Fitting a nanobody to a Morganella CbtA family toxin

A surface that mixes polar and greasy groups poses a chemical problem. Covering its hydrocarbon is favorable, but covering a carboxylate or a backbone carbonyl strips away water that the binder must replace with hydrogen bonds of its own. Our target, a Morganella toxin-antitoxin system toxin of the CbtA family (possibly one domain of it), offers such a mixture on its helices and adjoining loops.

Target sequence: MNNTAVPASPAAVWQTQLTYLLQQHYGLTLNDTEFSDERVIEACLSRGMSLCEALNAFAEKYALVRTDRRNNGITEPSHSITATDILRARKATGLTVHRRTHTTSRYTSV

Starting nanobody, 113 residues: DVQLVESGGGLVQPGGSLRLSCAASESIFGRNAMAWYRQGPGEQRELVAVIFVLGRANYADSVKGRFTISRDNAKNMVYLLMSNLRPEDTAVYYCNRGGREPWGQGTQVTVSS

Computed backbone of the complex, before any changes:
Amino acid sequence: MNNTAVPASPAAVWQTQLTYLLQQHYGLTLNDTEFSDERVIEACLSRGMSLCEALNAFAEKYALVRTDRRNNGITEPSHSITATDILRARKATGLTVHRRTHTTSRYTSV
Amino acid sequence: DVQLVESGGGLVQPGGSLRLSCAASESIFGRNAMAWYRQGPGEQRELVAVIFVLGRANYADSVKGRFTISRDNAKNMVYLLMSNLRPEDTAVYYCNRGGREPWGQGTQVTVSS
Repeated sequence: MNNTAVPASPAAVWQTQLTYLLQQHYGLTLNDTEFSDERVIEACLSRGMSLCEALNAFAEKYALVRTDRRNNGITEPSHSITATDILRARKATGLTVHRRTHTTSRYTSV
Repeated sequence: DVQLVESGGGLVQPGGSLRLSCAASESIFGRNAMAWYRQGPGEQRELVAVIFVLGRANYADSVKGRFTISRDNAKNMVYLLMSNLRPEDTAVYYCNRGGREPWGQGTQVTVSS
């Protein structure tokens, strides 16, 4: 489908990616978090926080344990979101900052 | 101003049960995860359990299987049902919004034979 004239807002892009990351790695929904409120995300963006930084601060605050680390059998020292997790989320949601393959991304910054 | 009021603590024998209650103002409780913390003598406050807005819970390893956190969004209440209590559970218990001010007075739980 052709790109429309109205790109997704930065907060909407964050919410799509956070929804994936929370579900895949922590078994939570966006509504389980303060990020369901776009104003919270806008505050994070105005401070220059990356999505990764914001989610990891949330995970540390509540001592979240990853649900996808079962193979270790022992609690990992870190349950943080990694760069690999971010790349996987971007691929799964189709939202990247600098997509140059064959279609224009609906969101080109952040 | 916002308020947090913990209640339900007391003296109980090992193996016993207690149910803690927390009344929170709407501004604290709202769309926030709520948690129970505890602090023993000379110790730092530690997270015991958290309950997220839609009711999912997470627990410290030391209390898994013995404690249950719950929330009543209509009443702005958080509860901690403690079962099979042990002397090491002795502490002042605090309900809180993710480690942020304000803190309540807490409620003392003492497990002693």

Numbering runs sequentially along each chain and follows no antibody scheme. All structures and statements about binding here are predictions of interface quality, with no experiment behind them.

At the start, binder F52 in CDR2 packs against target L28, D32, F58, Y62 and L64. Binder A33, L47 and V50 also meet target Y62, while binder V53 rests on target D32. Hydrogen bonds join binder R31 to target S36, the binder L54 backbone to target D32, and binder N58 to the target A63 backbone. Every replacement is made in the binder, and each mutant is built on the running best and compared with it.

1. With N32H in CDR1, the modelled interface improves. Neither asparagine nor histidine holds a steady contact with the target in this pose, so the contacts do not explain the gain. An effect on the loop's own shape is possible. This mutant becomes the running best.

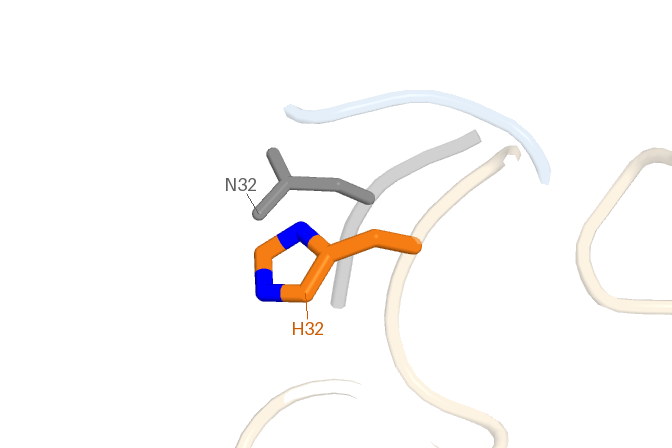
N32H, with no target residue near enough to draw; close-ups show the old side chain in gray, the new one in orange and target residues in blue. The close-ups each come from a single predicted structure, whose polar contacts are dashed; the description keeps to bonds found in a majority of the models.

2. N58K in CDR2 makes the modelled interface deteriorate. In the running best, the asparagine hydrogen-bonds to the backbone of target Y62 and A63, whereas the lysine mutant cannot be placed reliably on the target. Lysine can donate hydrogen bonds too, but is probably too long and mobile to stand in for a short amide. N58 stays.

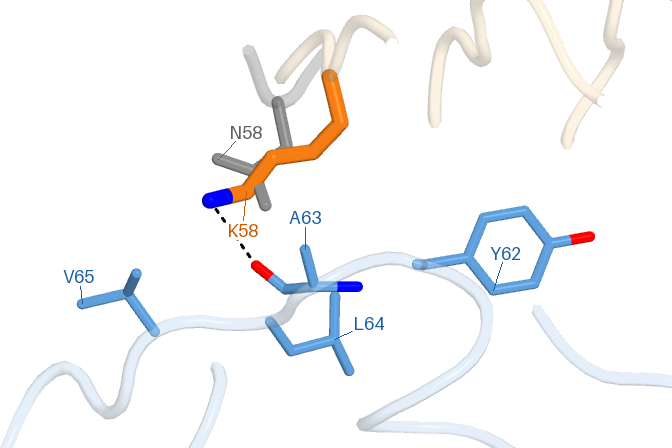
N58K beside target Y62, A63, L64 and V65.

3. The next mutant carries N58V, and the modelled interface deteriorates. Valine is close to asparagine in size, but its side chain cannot hydrogen-bond to the backbone of target Y62 and A63. The pose becomes uncertain, suggesting that compactness alone is not enough here. We keep the asparagine.

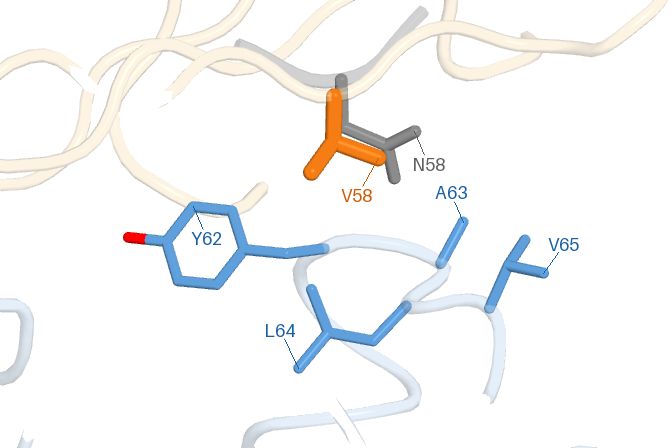
N58V with target residues Y62 through V65.

4. Under L54I in CDR2, the modelled interface deteriorates sharply. The leucine packs on target T29 and D32 and bonds to D32 through its backbone; with isoleucine, no dependable pose emerges. The two are isomers, but isoleucine branches next to the main chain, which may disturb the loop geometry behind that bond. The replacement is dropped.

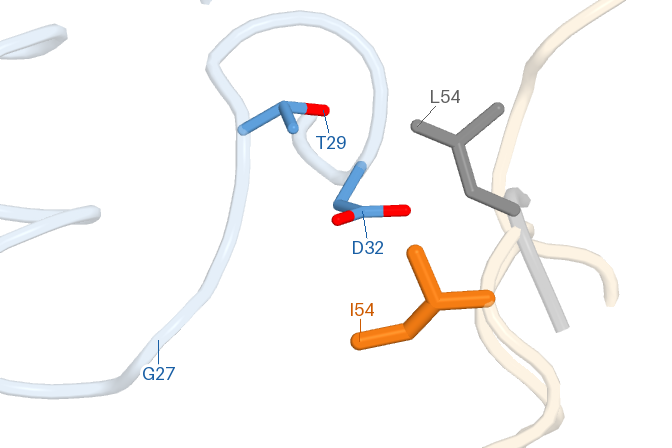
L54I near target G27, T29 and D32.

5. V53Y and N58Y enter CDR2 together, and the modelled interface deteriorates. Valine had packed on target N31 and D32, and asparagine had held the backbone of target Y62 and A63. The mutant has no trustworthy placement. Either large ring could crowd the interface, but the pair does not tell us how to divide the blame. Neither is kept.

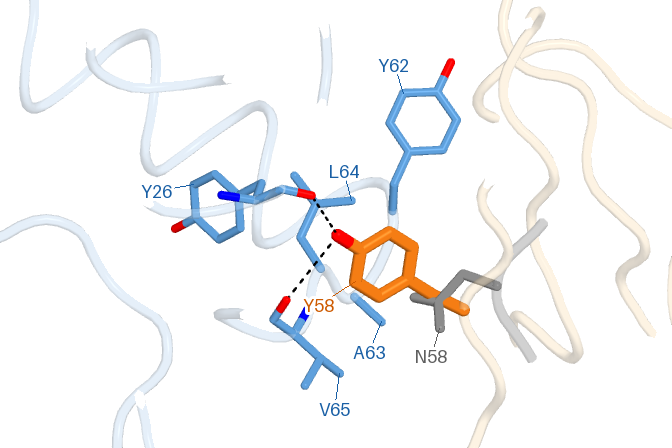
N58Y, one of the two replacements, with target Y26, Y62, A63, L64 and V65.

6. For L54Y, the modelled interface deteriorates. The model no longer settles on a binding arrangement, so we cannot follow what becomes of leucine's contacts with target T29 and D32. A rigid aromatic ring may be hard to accommodate in this turn of CDR2. The running best retains L54.

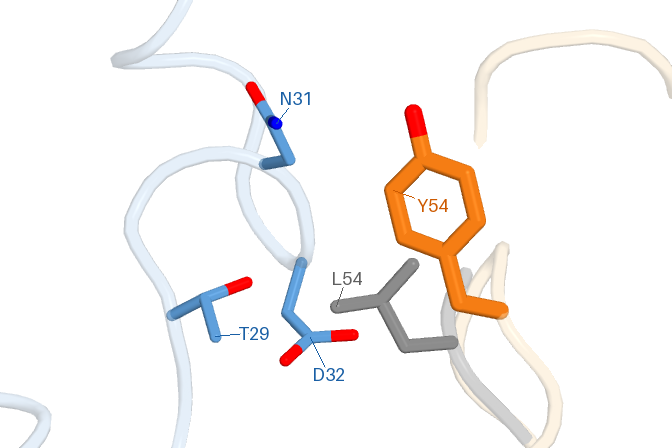
L54Y alongside target T29, N31 and D32.

7. V53S in CDR2 improves the modelled interface. Valine merely packed against target N31 and D32, whereas serine hydrogen-bonds to D32 through both its hydroxyl and its backbone. The pose shifts as well. Binder A33 leaves target Y62 to pack on D32 and give it a backbone hydrogen bond, and binder H32 bonds to the target N31 backbone, while binder R56 loses its bond to the target G27 backbone. The likely lesson is that a covered carboxylate prefers hydrogen-bond donors to methyl groups. S53 joins the running best.

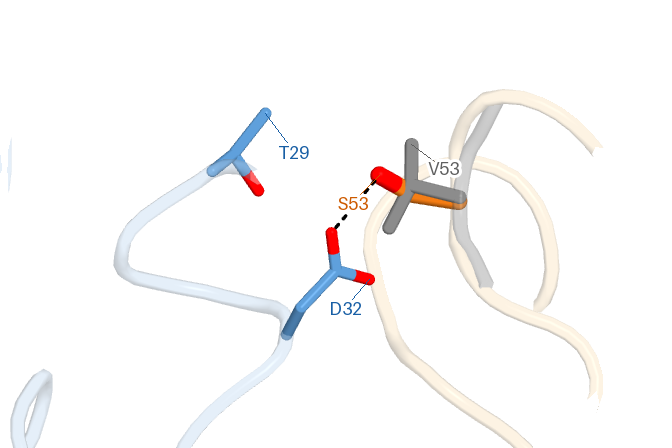
V53S with target T29 and D32, the old binder superimposed on the new pose.

8. When F52L is made in CDR2, the modelled interface deteriorates severely. The phenylalanine ring spans target L28, D32, Y62 and L64, and the leucine mutant yields no credible pose. Leucine is also hydrophobic, but it probably lacks the reach and flat face needed to cover this patch. F52 is retained.

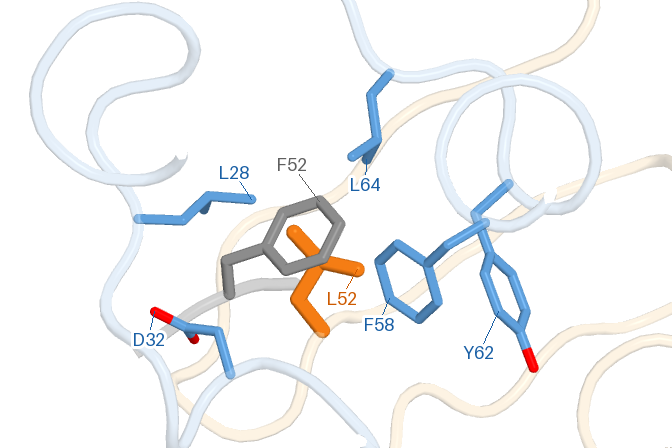
F52L among target L28, D32, F58, Y62 and L64.

9. Combining R56S in CDR2 with R100Y in CDR3 leaves the modelled interface essentially unchanged. R56 only grazes target Y26 and T67, and serine only grazes target L28. R100 makes marginal contact with target T33, E34 and S36, while tyrosine packs on E34 and bonds to its backbone. The two replacements may offset each other, or both may matter little. Neither is carried forward.

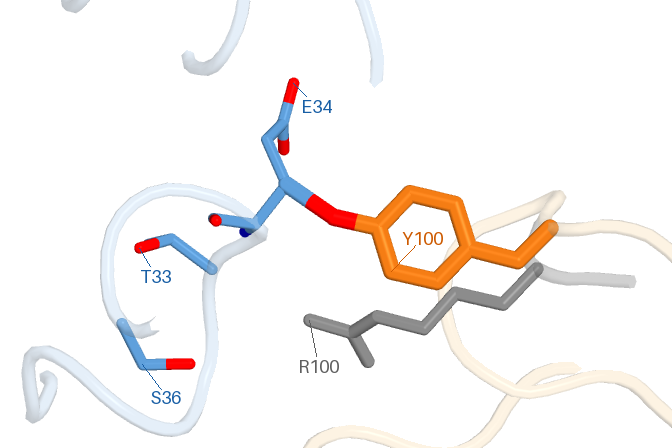
R100Y, one member of the pair, near target T33, E34 and S36.

10. The modelled interface improves with G98I in CDR3. Glycine, having no side chain, hardly reaches target K61 and Y62, but isoleucine packs against the rings of target F58 and Y62. Binder F52 gives up its own contact with Y62. Filling space beside two aromatic rings with hydrocarbon plausibly outweighs that loss, and I98 enters the running best.

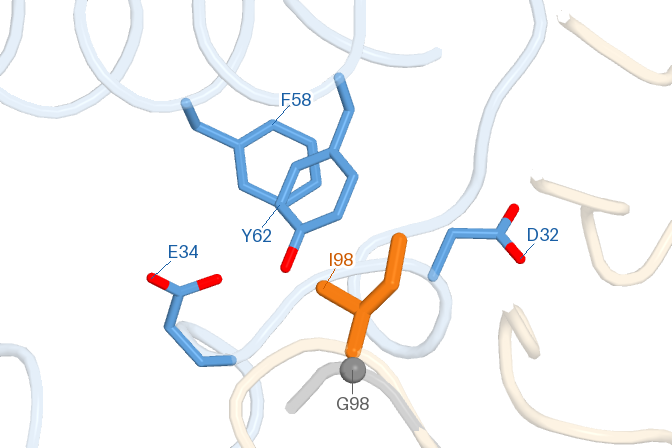
G98I with target D32, E34, F58 and Y62.

11. N58L causes the modelled interface to deteriorate. Leucine packs on target L64, but the hydrogen bonds to the backbone of target Y62 and A63 disappear. A hydrophobic contact seems poor compensation for leaving those backbone groups without their partner. N58 remains.

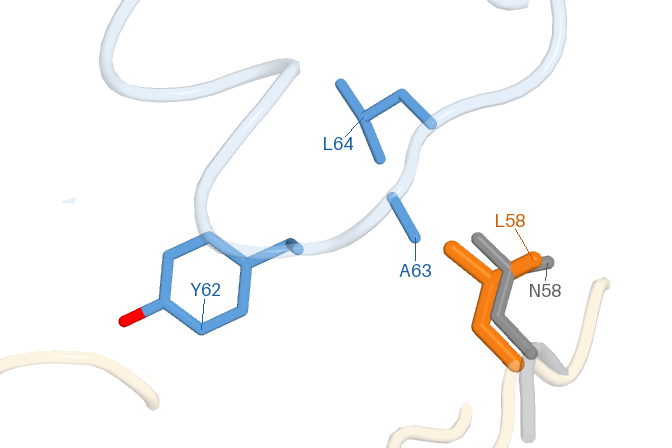
N58L next to target Y62, A63 and L64.

12. With S53T, the modelled interface deteriorates. Threonine preserves both kinds of hydrogen bond to target D32 and adds packing against it, and binder R100 gains a bond to target S36. These contacts do not account for the decline. The extra methyl, branching where valine did, may sit awkwardly beside the carboxylate. We keep serine.

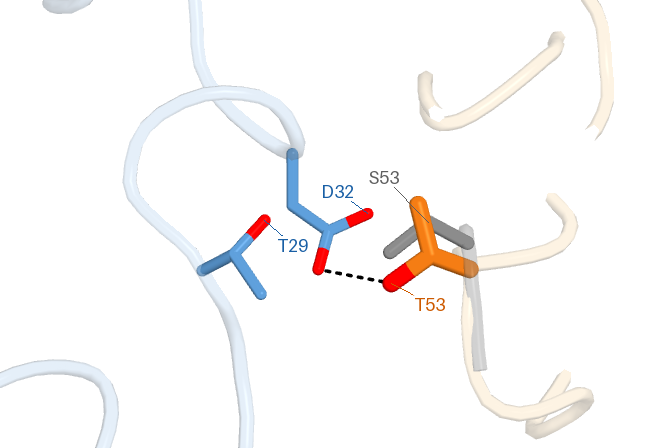
S53T beside target T29 and D32.

13. R56E in CDR2 brings a large deterioration of the modelled interface. In the running best, arginine donates a hydrogen bond to the backbone of target Y26, while glutamate finds no lasting contact. Serine was tolerated here in an earlier paired mutant, so the trouble may be less the missing arginine than a negative charge near backbone carbonyls. R56 is kept.

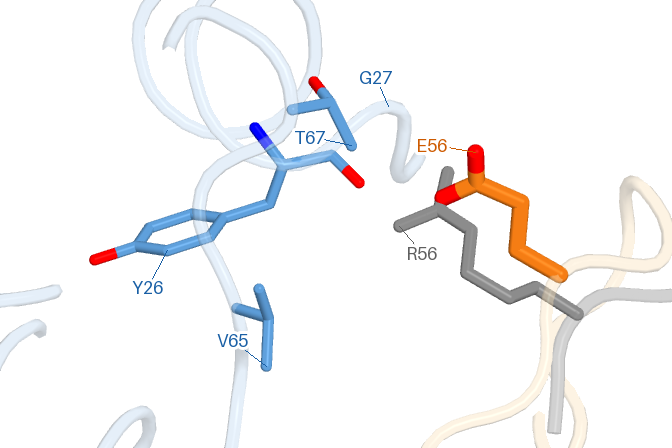
R56E with target Y26, G27, V65 and T67.

14. The CDR1 pair R31K and A33N makes the modelled interface deteriorate markedly. Binder R31 only brushes target N31, whereas binder A33 packs on target D32 and bonds to it through the backbone. The mutant's placement is unreliable. Crowding by the larger asparagine is a reasonable suspicion, but neither replacement is tested alone. Both are discarded.

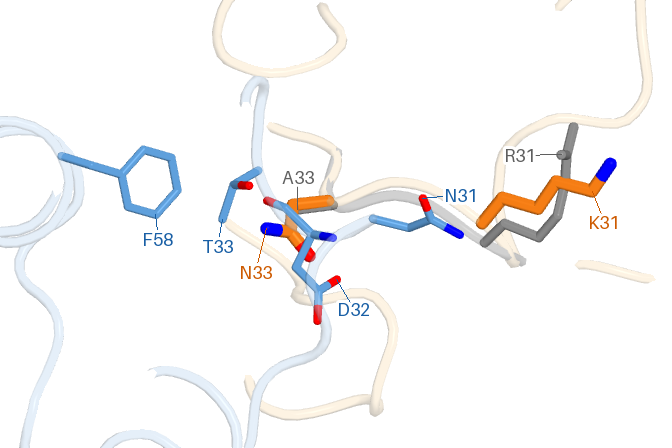
A33N and R31K with target N31, D32, T33 and F58, the mutant overlaid on the earlier design's pose.

15. G30R in CDR1 comes with L54Q in CDR2, and the modelled interface improves. Position 30 has no steady target contact before or after. L54 by now only skims target G27, and glutamine makes no persistent contact either. The contacts leave the gain unexplained, and we cannot assign it to either replacement, although polar side chains generally suit exposed positions. Both pass into the running best.

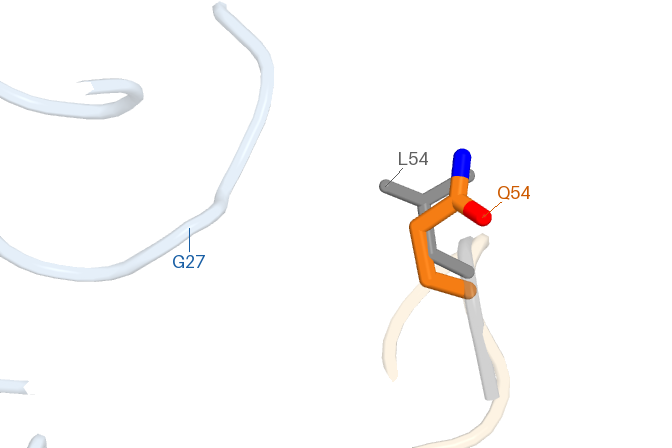
L54Q, one of the two replacements, near target G27.

16. After F52P, the modelled interface deteriorates greatly. Phenylalanine packs on target L28, D32 and L64, and with proline the model cannot dock the binder convincingly. As with leucine, the broad ring is missing, which is the probable common cause. Proline also constrains the backbone and removes its NH donor. F52 stays.

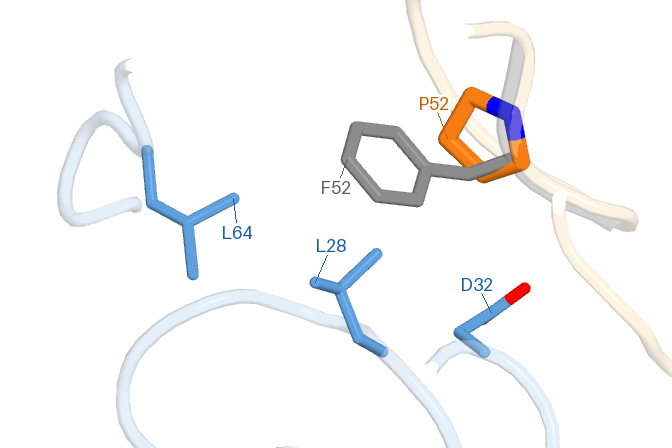
F52P with target L28, D32 and L64, the mutant overlaid on the earlier design's pose.

17. N58L is tried again on the updated running best, and the modelled interface deteriorates steeply. Asparagine bonds to the backbone of target Y62 and A63 and packs on A63; leucine makes only glancing contact with target Y62 and L64. The binder also loses the bond from framework Y37 to target Y62, the bond from R56 to the target G27 backbone, and the packing of I98 on target T33. N58 appears to steady contacts well beyond its own, and it is retained.

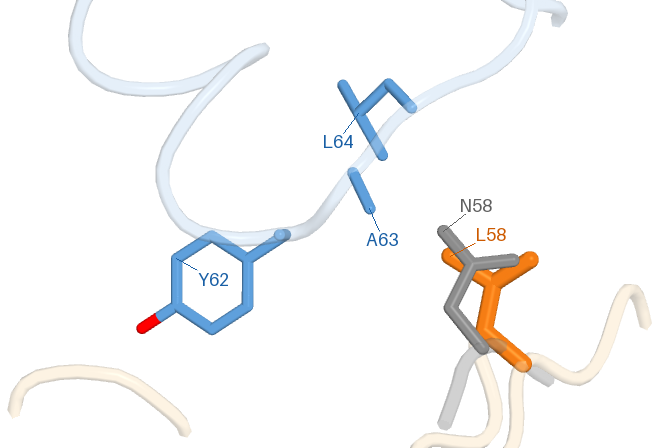
N58L in the later background, with target Y62, A63 and L64.

18. G99K in CDR3 makes the modelled interface deteriorate strongly. Glycine scarcely meets target E34, while lysine packs on it and forms a salt bridge. Binder I98, however, loses its packing on target T33. An exposed ion pair often gains little against water, and removing glycine may bend the loop away from its best fit. The running best keeps G99.

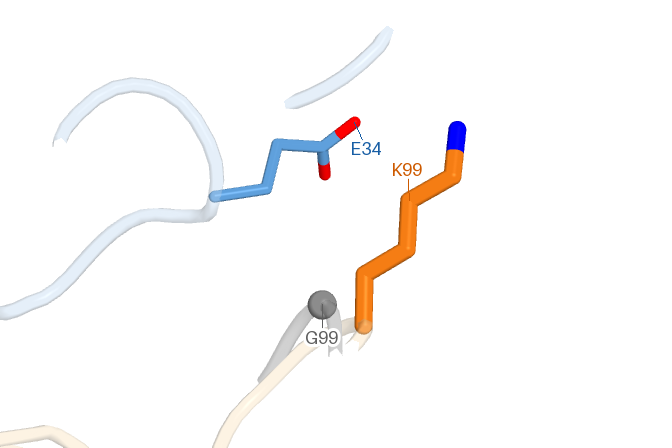
G99K and target E34.

19. With I98S, the modelled interface deteriorates substantially. Isoleucine packs on target T33, F58 and Y62. Serine trades all of this for a backbone hydrogen bond to Y62, and binder R56 loses its bond to the target G27 backbone. Together with the glycine comparison, this suggests that position 98 needs hydrophobic bulk. I98 stays.

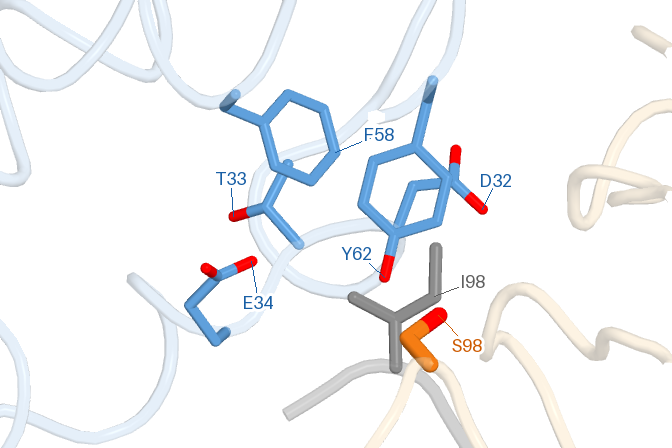
I98S amid target D32, T33, E34, F58 and Y62.

The best design overall is mutant 15, which carries G30R, N32H, V53S, L54Q and G98I. Its modelled interface is far better than the starting one and is predicted with confidence.

Final sequence: DVQLVESGGGLVQPGGSLRLSCAASESIFRRHAMAWYRQGPGEQRELVAVIFSQGRANYADSVKGRFTISRDNAKNMVYLLMSNLRPEDTAVYYCNRIGREPWGQGTQVTVSS

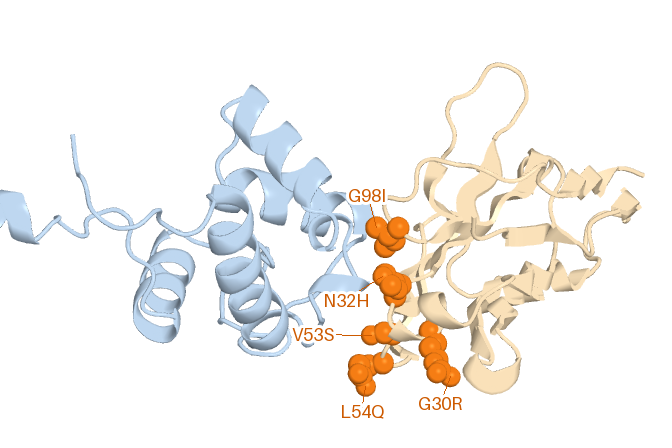
The whole final complex, with the target in pale blue, the binder in pale orange and side chains that differ from the start as orange spheres.

What does this target want from a binder? The predictions favor hydrogen-bond donors around target D32, supplied by a small serine at binder position 53 and the backbone of binder A33. They favor hydrophobic cover nearby: the ring of binder F52 over target L28 and L64, and binder I98 against target T33, F58 and Y62. Binder L47 and V50 also pack on Y62, and binder Y37 hydrogen-bonds to it, though these three are never varied. The target's exposed backbone is best served by the short amide of binder N58 at Y62 and A63, with binder R56 reaching Y26 and G27.

The predictions disfavor smaller, nonaromatic side chains at binder position 52, branched ones at 53, hydrophobic or long ones at 58, an acid at 56, and too little bulk at 98. In the earlier pose, they also disfavor isoleucine and tyrosine at 54. They prefer glycine to lysine at 99, even though lysine forms a salt bridge. On this surface, an added contact is expected to help most when the groups already holding target D32, Y62 and the loop backbones keep a good fit.